# Designing a minibinder against a Lentzea TetR/AcrR family regulator

The binder covers a largely helical surface of the target, a TetR/AcrR family transcriptional regulator from Lentzea. Nonpolar side chains line this surface, flanked by lysine, arginine and histidine. All structures here are models, and every effect on binding is a prediction from scoring them, with nothing measured.

Target sequence, possibly a single domain of the protein: MDAAEQIIVSKGLSGLTVDDVTGAAGVAKGTFYLYFQSKAHVITALQERVVERLITQQQLLLSRLPEDDWVGRLEAWIVEMINAYMHNAHLHDALFAHAPGDSDVQTGVSAANRHLLMLSTLLSDGADAGAFSIDRPKINAVLLYGAIHGVLDYVVHHDKSIPPDLVIEEACEFGRKLVGAH

Starting binder, 64 residues: SFSPEEKEKIRERLKKEIEKAKKEGNDDLYEILSYLQKLLEKHPDYEDEIIDVIAEVLEKIDQN

Computed backbone of the complex, before any changes:
């Protein structure tokens, strides 16, 4: 392949500068950009549905526990989150590995915010009931939520040898310590 | 949320839109619709969630 032939083909291809590709597909540029946002919205819409299913399942599980079993309700919440994620880790990895920088969701409140609110309300109500010894339930909920996501991300991407039962055991112990319960 | 009959109609409409996107050279739409079809095939325990998103995408296609 001689240099002159490469230059002619490369002038065609490198003459396809970013502007030429977007310019020659000027209508396609608009369509591509809109379509690219649409792909991000599709992924976000799936994330919303998957998290909403988890919220619904957690609500059902908690409704089956005594209302004054605050530690049991917290542990059930943690266990279900971990089980849902790890039971279908491939799907969760595919959806949630596409990070949040593309948060141009057309809808307002994300399911992740509602999920965190669920945990925050659980901690706050448990503290109001005298079952949890915590001063800042919202901040503690953010910390616990982040910690659980962190360990799940670590297990899926960095050390799949950690068994789910161990993740559950340690996360529940962390949650009990966080809220001052045993 | 959707009846089994409605889900089948959505599956058939998805197939049609995939073929249309391919014929029209709409590579990005083809990729999204094919991705959703693959997710639907691979994750039957999340059928309701995936079908709901497919229906939303089809609605957006109808609006354009």
């Amino acid at each position: 392949m001689d240099a002159a032939e490469q230059i002619i083909v490369s002038k065609g291809l490198s003459g396809l500068t970013v502007d030429d590709v977007t310019g020659a597909a000027g209508v396609a540029k608009g369509t591509f950009y809109l379509y690219f946002q649409s792909k991000a919205h599709v992924i976000t819409a799936l994330q919303e549905r998957v998290v909403e299913r988890l919220i619904t399942q957690q609500q059902l599980l908690l409704s089956r526990l005594p209302e004054d079993d605050w530690v049991g309700r917290l542990e059930a919440w943690i266990v279900e989150m971990i089980n849902a994620y790890m039971h279908n880790a491939h799907l969760h990895d595919a959806l949630f590995a596409h990070a949040p920088g593309d948060s141009d969701v057309q809808t307002g409140v994300s399911a992740a915010n509602r999920h965190l609110l669920m945990l925050s309300t659980l901690l706050s109500d448990g503290a109001d009931a005298g079952a949890f010894s915590i001063d800042r339930p919202k901040i503690n909920a953010v910390l616990l939520y982040g910690a659980i996501h962190g360990v799940l991300d670590y297990v899926v991407h960095h050390d799949k040898s950690i068994p789910p039962d161990l993740v559950i055991e340690e996360a529940c112990e962390f949650g009990r310590k966080l809220v001052g319960a045993h | 949320s959707f009846s089994p009959e409605e889900k089948e109609k959505i599956r058939e409409r998805l197939k049609k839109e995939i073929e249309k996107a391919k014929k029209e050279g709409n590579d990005d739409l083809y990729e999204i619709l094919s991705y959703l079809q693959k997710l639907l095939e691979k994750h039957p325990d999340y059928e309701d969630e995936i079908i709901d998103v497919i229906a939303e995408v089809l609605e957006k296609i109808d609006q354009n």

The binder presents its second and third helices and the loop between them. Substitutions are always in the binder. Each variant is built on, and compared with, the best design so far, called the incumbent.

## 1. Y35→H + Y46→W

Binder Y35, in helix 2, grazes target A94 and L95, while Y46, in the loop, nestles among target V50, R53, N88 and L91. Predicted affinity decreases sharply. The variant has no reliable docked model, so its contacts are unknown. Tryptophan may be too large for the tyrosine's niche, though the histidine could also contribute.

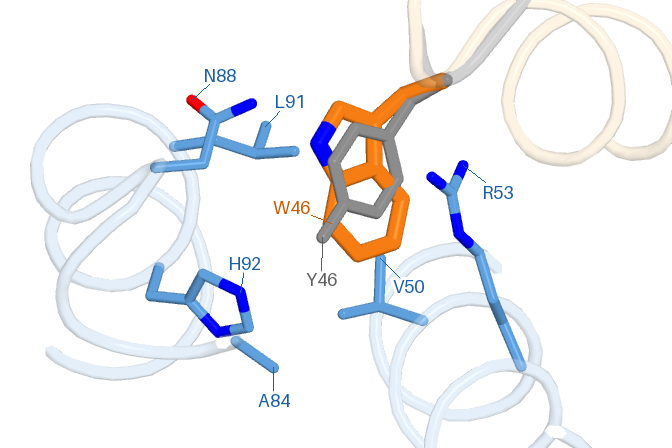
Y46→W overlaid on the incumbent's pose near target V50, R53, N88 and L91, with the old side chain gray, the new one orange and target residues blue. Throughout, dashed lines are the polar contacts of just the one model drawn; the text follows the consensus of the predictions, so the two can differ.

## 2. D52→Q + V53→N

In helix 3, binder D52 forms a salt bridge with target R49, and V53 rests against target V42, A45 and L46. The pair is expected to reduce affinity greatly, and its placement is uncertain. One plausible cause is that asparagine brings an amide into a nonpolar patch with few hydrogen-bonding partners.

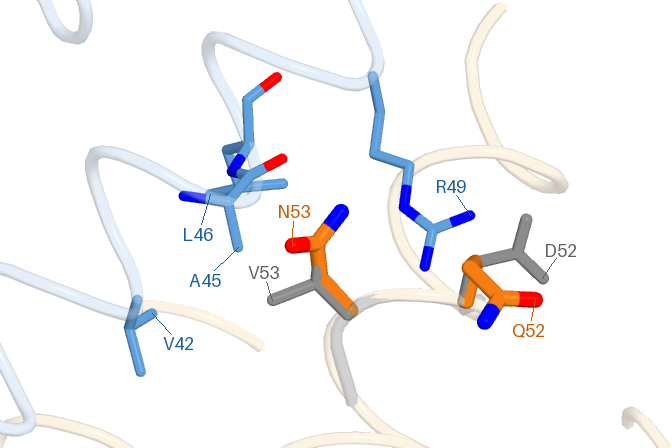
D52→Q and V53→N overlaid on the incumbent's pose, with target V42, A45, L46 and R49.

## 3. I32→Y + K60→Q

Binder I32, in helix 2, lies against target Y35 and K39; K60, in helix 3, just reaches target H41. The variant is far inferior by the score. No dependable binding geometry emerges, but a tyrosine ring may be too bulky where helix 2 runs close to the target.

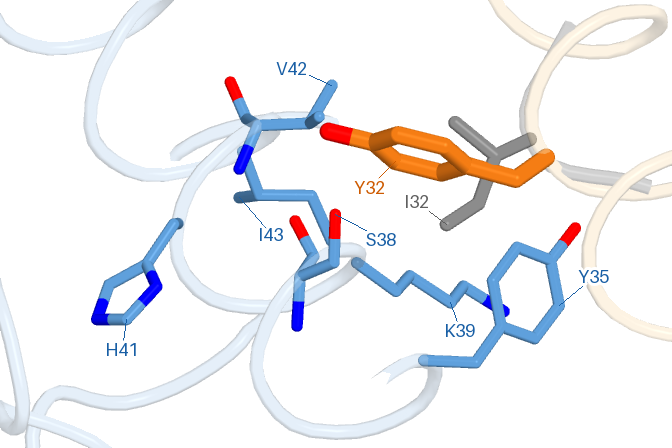
I32→Y overlaid on the incumbent's pose, beside target Y35, S38 and K39.

## 4. L29→F + V53→D

Binder L29, in helix 2, touches target Y35 and hydrogen-bonds to it through the backbone. V53 covers target V42, A45 and L46. The result is a large predicted loss, with the complex left unresolved. Burying a carboxylate there would be costly, which fits variant 2, although neither variant changes V53 alone.

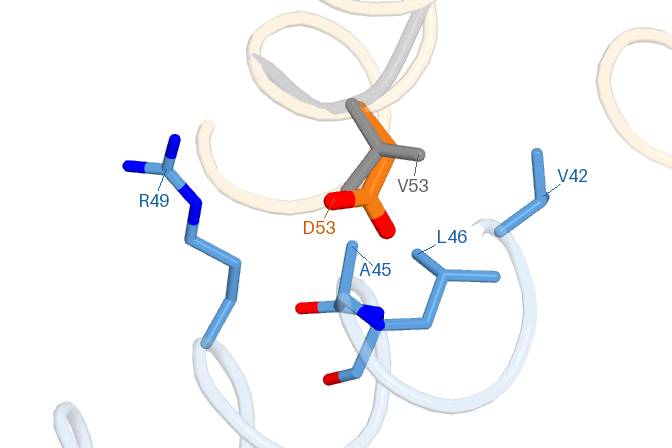
V53→D overlaid on the incumbent's pose, facing target V42, A45 and L46.

## 5. Y35→I + D52→V

Binder Y35 has light contact with target A94 and L95, and D52 pairs with target R49. This variant is expected to be a weaker binder, and it cannot be placed with confidence. Both new residues are β-branched, a shape that helices accommodate less readily, which might contribute.

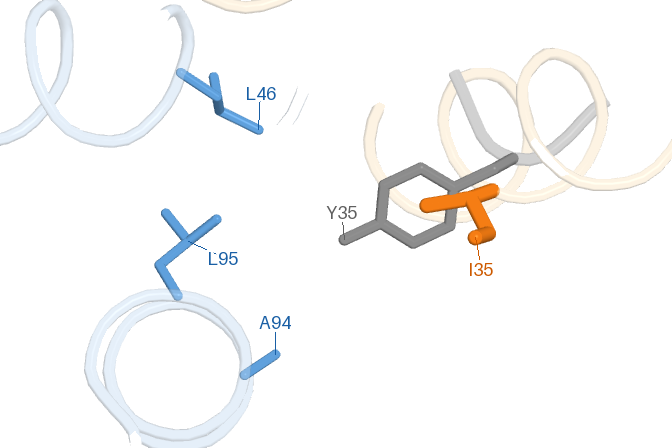
Y35→I with target L46, A94 and L95.

## 6. Y46→F + K60→R

Binder Y46 sits among target V50, R53, N88 and L91, while K60 skims target H41. Predicted affinity decreases. The chemical changes are modest, a hydroxyl removed and one cation exchanged for another. The hydroxyl may be useful near target N88, but without a trustworthy model that is conjecture.

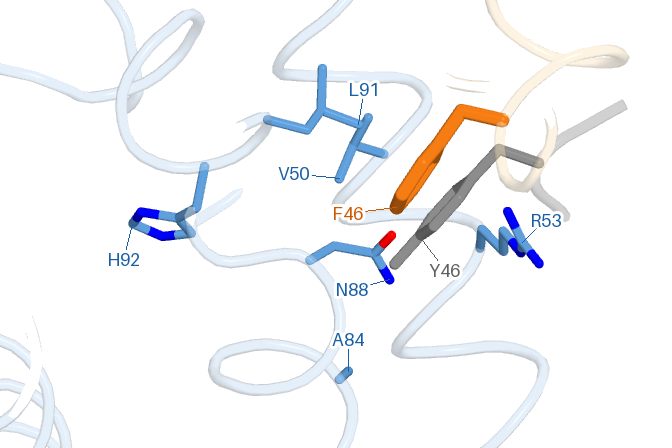
Y46→F among target V50, R53, N88 and L91.

## 7. D28→W + L36→I

In helix 2, binder D28 contacts target Y35, including through a backbone hydrogen bond, and L36 leans on target V42. By the score, the variant is inferior. Its docking is unclear, so contacts offer no explanation; either tryptophan's bulk or isoleucine's different branching could spoil the fit.

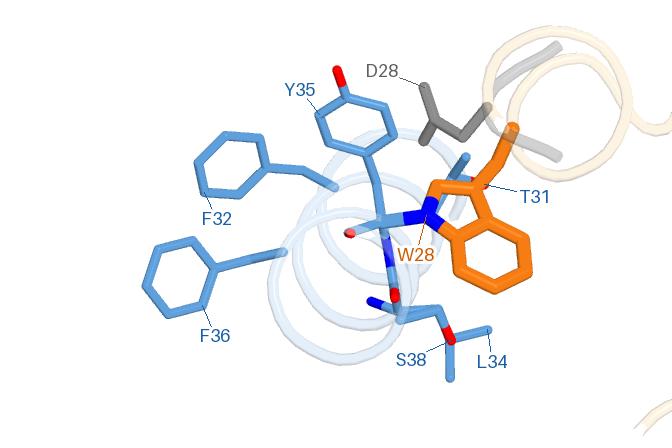
D28→W near target L34, Y35 and F36.

## 8. H43→Q + V57→L

Binder H43, in the loop, lies on target L91, and V57, in helix 3, brushes target V42. A steep predicted loss follows, with no credible arrangement of the complex. Glutamine gives up a flat ring against the leucine, and the larger residue at 57 could crowd the helix against the target.

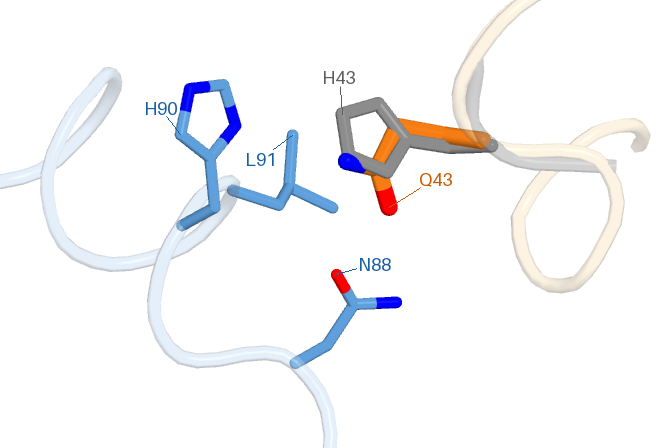
H43→Q overlaid on the incumbent's pose, near target N88, H90 and L91.

## 9. D45→S + E56→A

The backbone of binder D45, in the loop, hydrogen-bonds to target R53. E56, in helix 3, lightly touches target A45 and R49. These substitutions are expected to reduce affinity. The new contacts cannot be established, but removing two negative charges near the target's arginines may weaken electrostatic attraction.

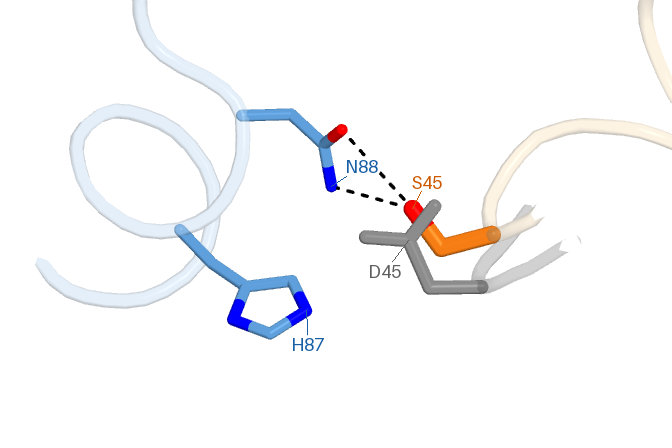
D45→S beside target H87 and N88.

## 10. D28→N + H43→F

Binder D28 touches and hydrogen-bonds to target Y35, while H43 contacts only target L91. Predicted affinity increases, and this variant becomes the incumbent.

F43 spreads across target H90, L91 and A94. N28 stays against target Y35 but lacks the backbone hydrogen bond. Elsewhere, binder Y35 gains a hydrogen bond to the backbone of target A94 and binder Y46 gains one to target N88, while I32 loses touch with target K39. Broader nonpolar coverage by phenylalanine is a likely benefit, though its share cannot be separated from that of N28.

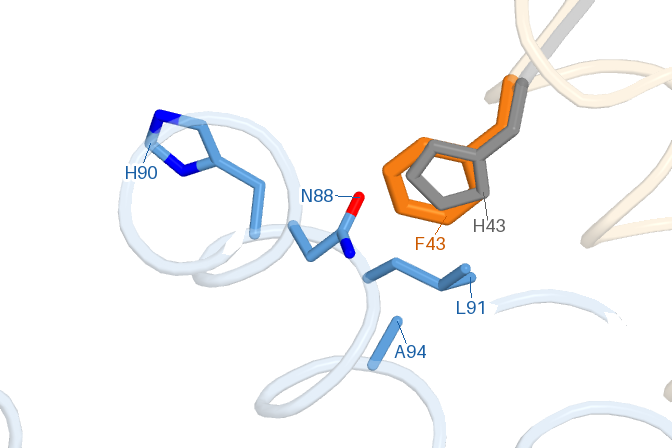
H43→F with target N88, H90, L91 and A94.

## 11. D52→G + Q63→A

Binder D52 makes its salt bridge with target R49; Q63, late in helix 3, has no lasting target contact. The outcome is a predicted gain, and both substitutions are carried forward.

G52 scarcely reaches target R49, and A63 makes no consistent contact. Binder I32 regains target K39, while binder Y35 loses its bond to target A94. These contacts do not readily explain the gain. They do suggest that the D52 salt bridge is dispensable, so its removal alone is unlikely to account for variants 2 and 5.

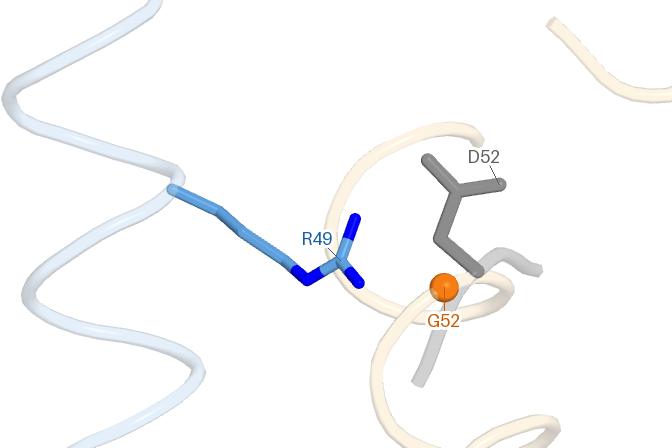
D52→G beside target R49.

## 12. I32→S + N64→Q

In the incumbent, binder I32 rests on target S38 and K39, and the terminal N64 has no persistent partner. The variant is expected to be a stronger binder and takes over as incumbent.

S32 hydrogen-bonds to the target backbone at Q37, S38 and K39, and Q64 reaches target Y33. Binder E31 and Y35 both settle against target K39. In exchange, N28 leaves target Y35, and E56 loses a hydrogen bond to target H41. A small hydroxyl side chain probably suits this exposed backbone, consistent with the poor showing of tyrosine in variant 3, but Q64 may share the credit.

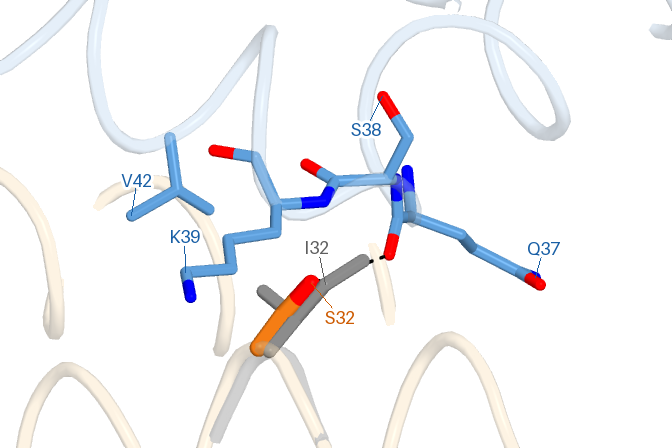
I32→S near target Q37, S38 and K39, with the earlier binder superimposed on the variant's pose.

## 13. D45→E + E59→R

Binder D45 now hydrogen-bonds to target H87 as well as bonding to target R53 through its backbone. E59, in helix 3, has no regular contact. The pair is expected to reduce affinity.

E45 keeps the backbone bond but loses H87, and R59 puts a positive charge near target R49. A new hydrogen bond from binder K60 to target H41 apparently does not compensate. Both the longer acid's fit and charge repulsion are plausible causes.

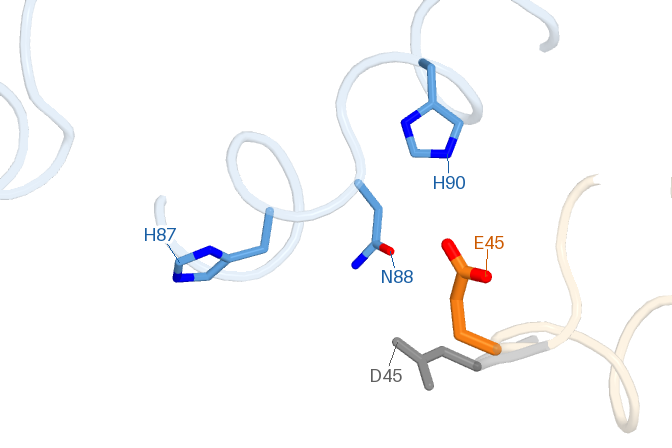
D45→E near target H87, N88 and H90.

## 14. Y35→F + K60→Q

Binder Y35 lies against target K39 and I43, and K60 against target F36. Predicted affinity is essentially unchanged, so the incumbent stays.

F35 retains both contacts and adds target L95, while Q60 shifts to target Y33. Unless opposing effects cancel, neither the hydroxyl at 35 nor the charge at 60 matters much here. That points toward I32→Y as the main liability in variant 3, although the surrounding design differs.

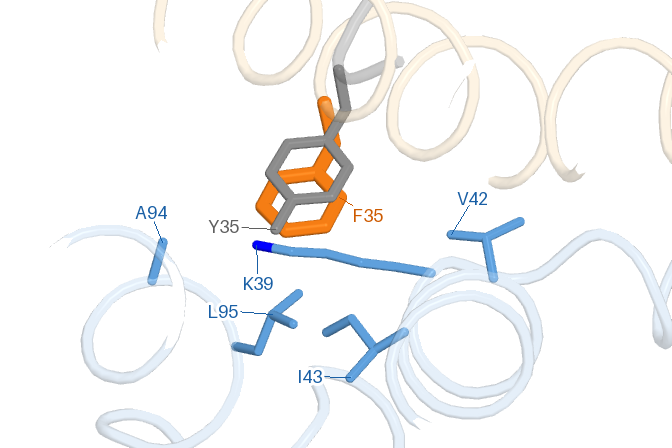
Y35→F with target K39, I43 and L95.

## 15. D45→A + E56→K

Binder D45 bonds to target R53 and H87, and E56 now forms a salt bridge with target R49. The variant is markedly inferior by the score.

A45 preserves only the backbone bond to R53, and K56 finds no stable partner. Losing two polar interactions and making the binder more positive beside a basic surface probably explains the drop. Variant 9 points the same way, though neither separates the two positions.

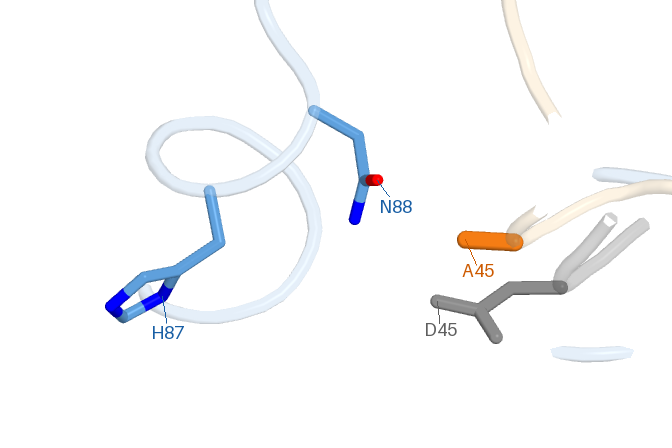
D45→A beside target H87 and N88.

## The final design and what the target wants

Variant 12 is the best overall, carrying D28→N + I32→S + H43→F + D52→G + Q63→A + N64→Q. It is far superior to the start by the score, and its interface is modelled with confidence.

Final binder: SFSPEEKEKIRERLKKEIEKAKKEGNDNLYESLSYLQKLLEKFPDYEDEIIGVIAEVLEKIDAQ

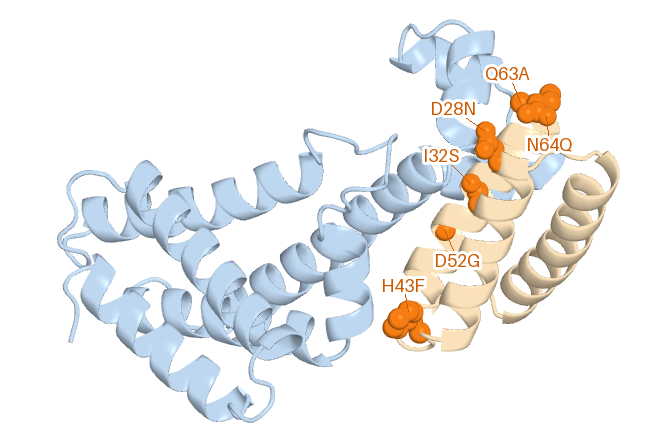
The final complex, with the target pale blue, the binder pale orange and side chains that differ from the start as orange spheres.

The predictions favor a nonpolar center, with binder L36, I50 and V53 covering target V42, A45 and L46. In the binder's loop, they favor phenylalanine at 43 against target H90 and L91, and tyrosine at 46 among target V50, R53, N88 and L91. In helix 2, position 32 suits a small hydrogen-bonding side chain facing the target backbone at Q37 to K39. Position 35 takes either tyrosine or phenylalanine against target K39 and I43.

Around this center, the models favor aspartate at binder 45 for target H87, and glutamates at 49 and 56 for target R53 and R49 respectively. Binder 52 needs no acid, and 60 tolerates glutamine.

Because every variant pairs two substitutions, the cautions are inferences. The predictions argue against polar or charged residues at binder 53, a bulky ring at 32, replacing D45 or Y46, and adding positive charge near target R49.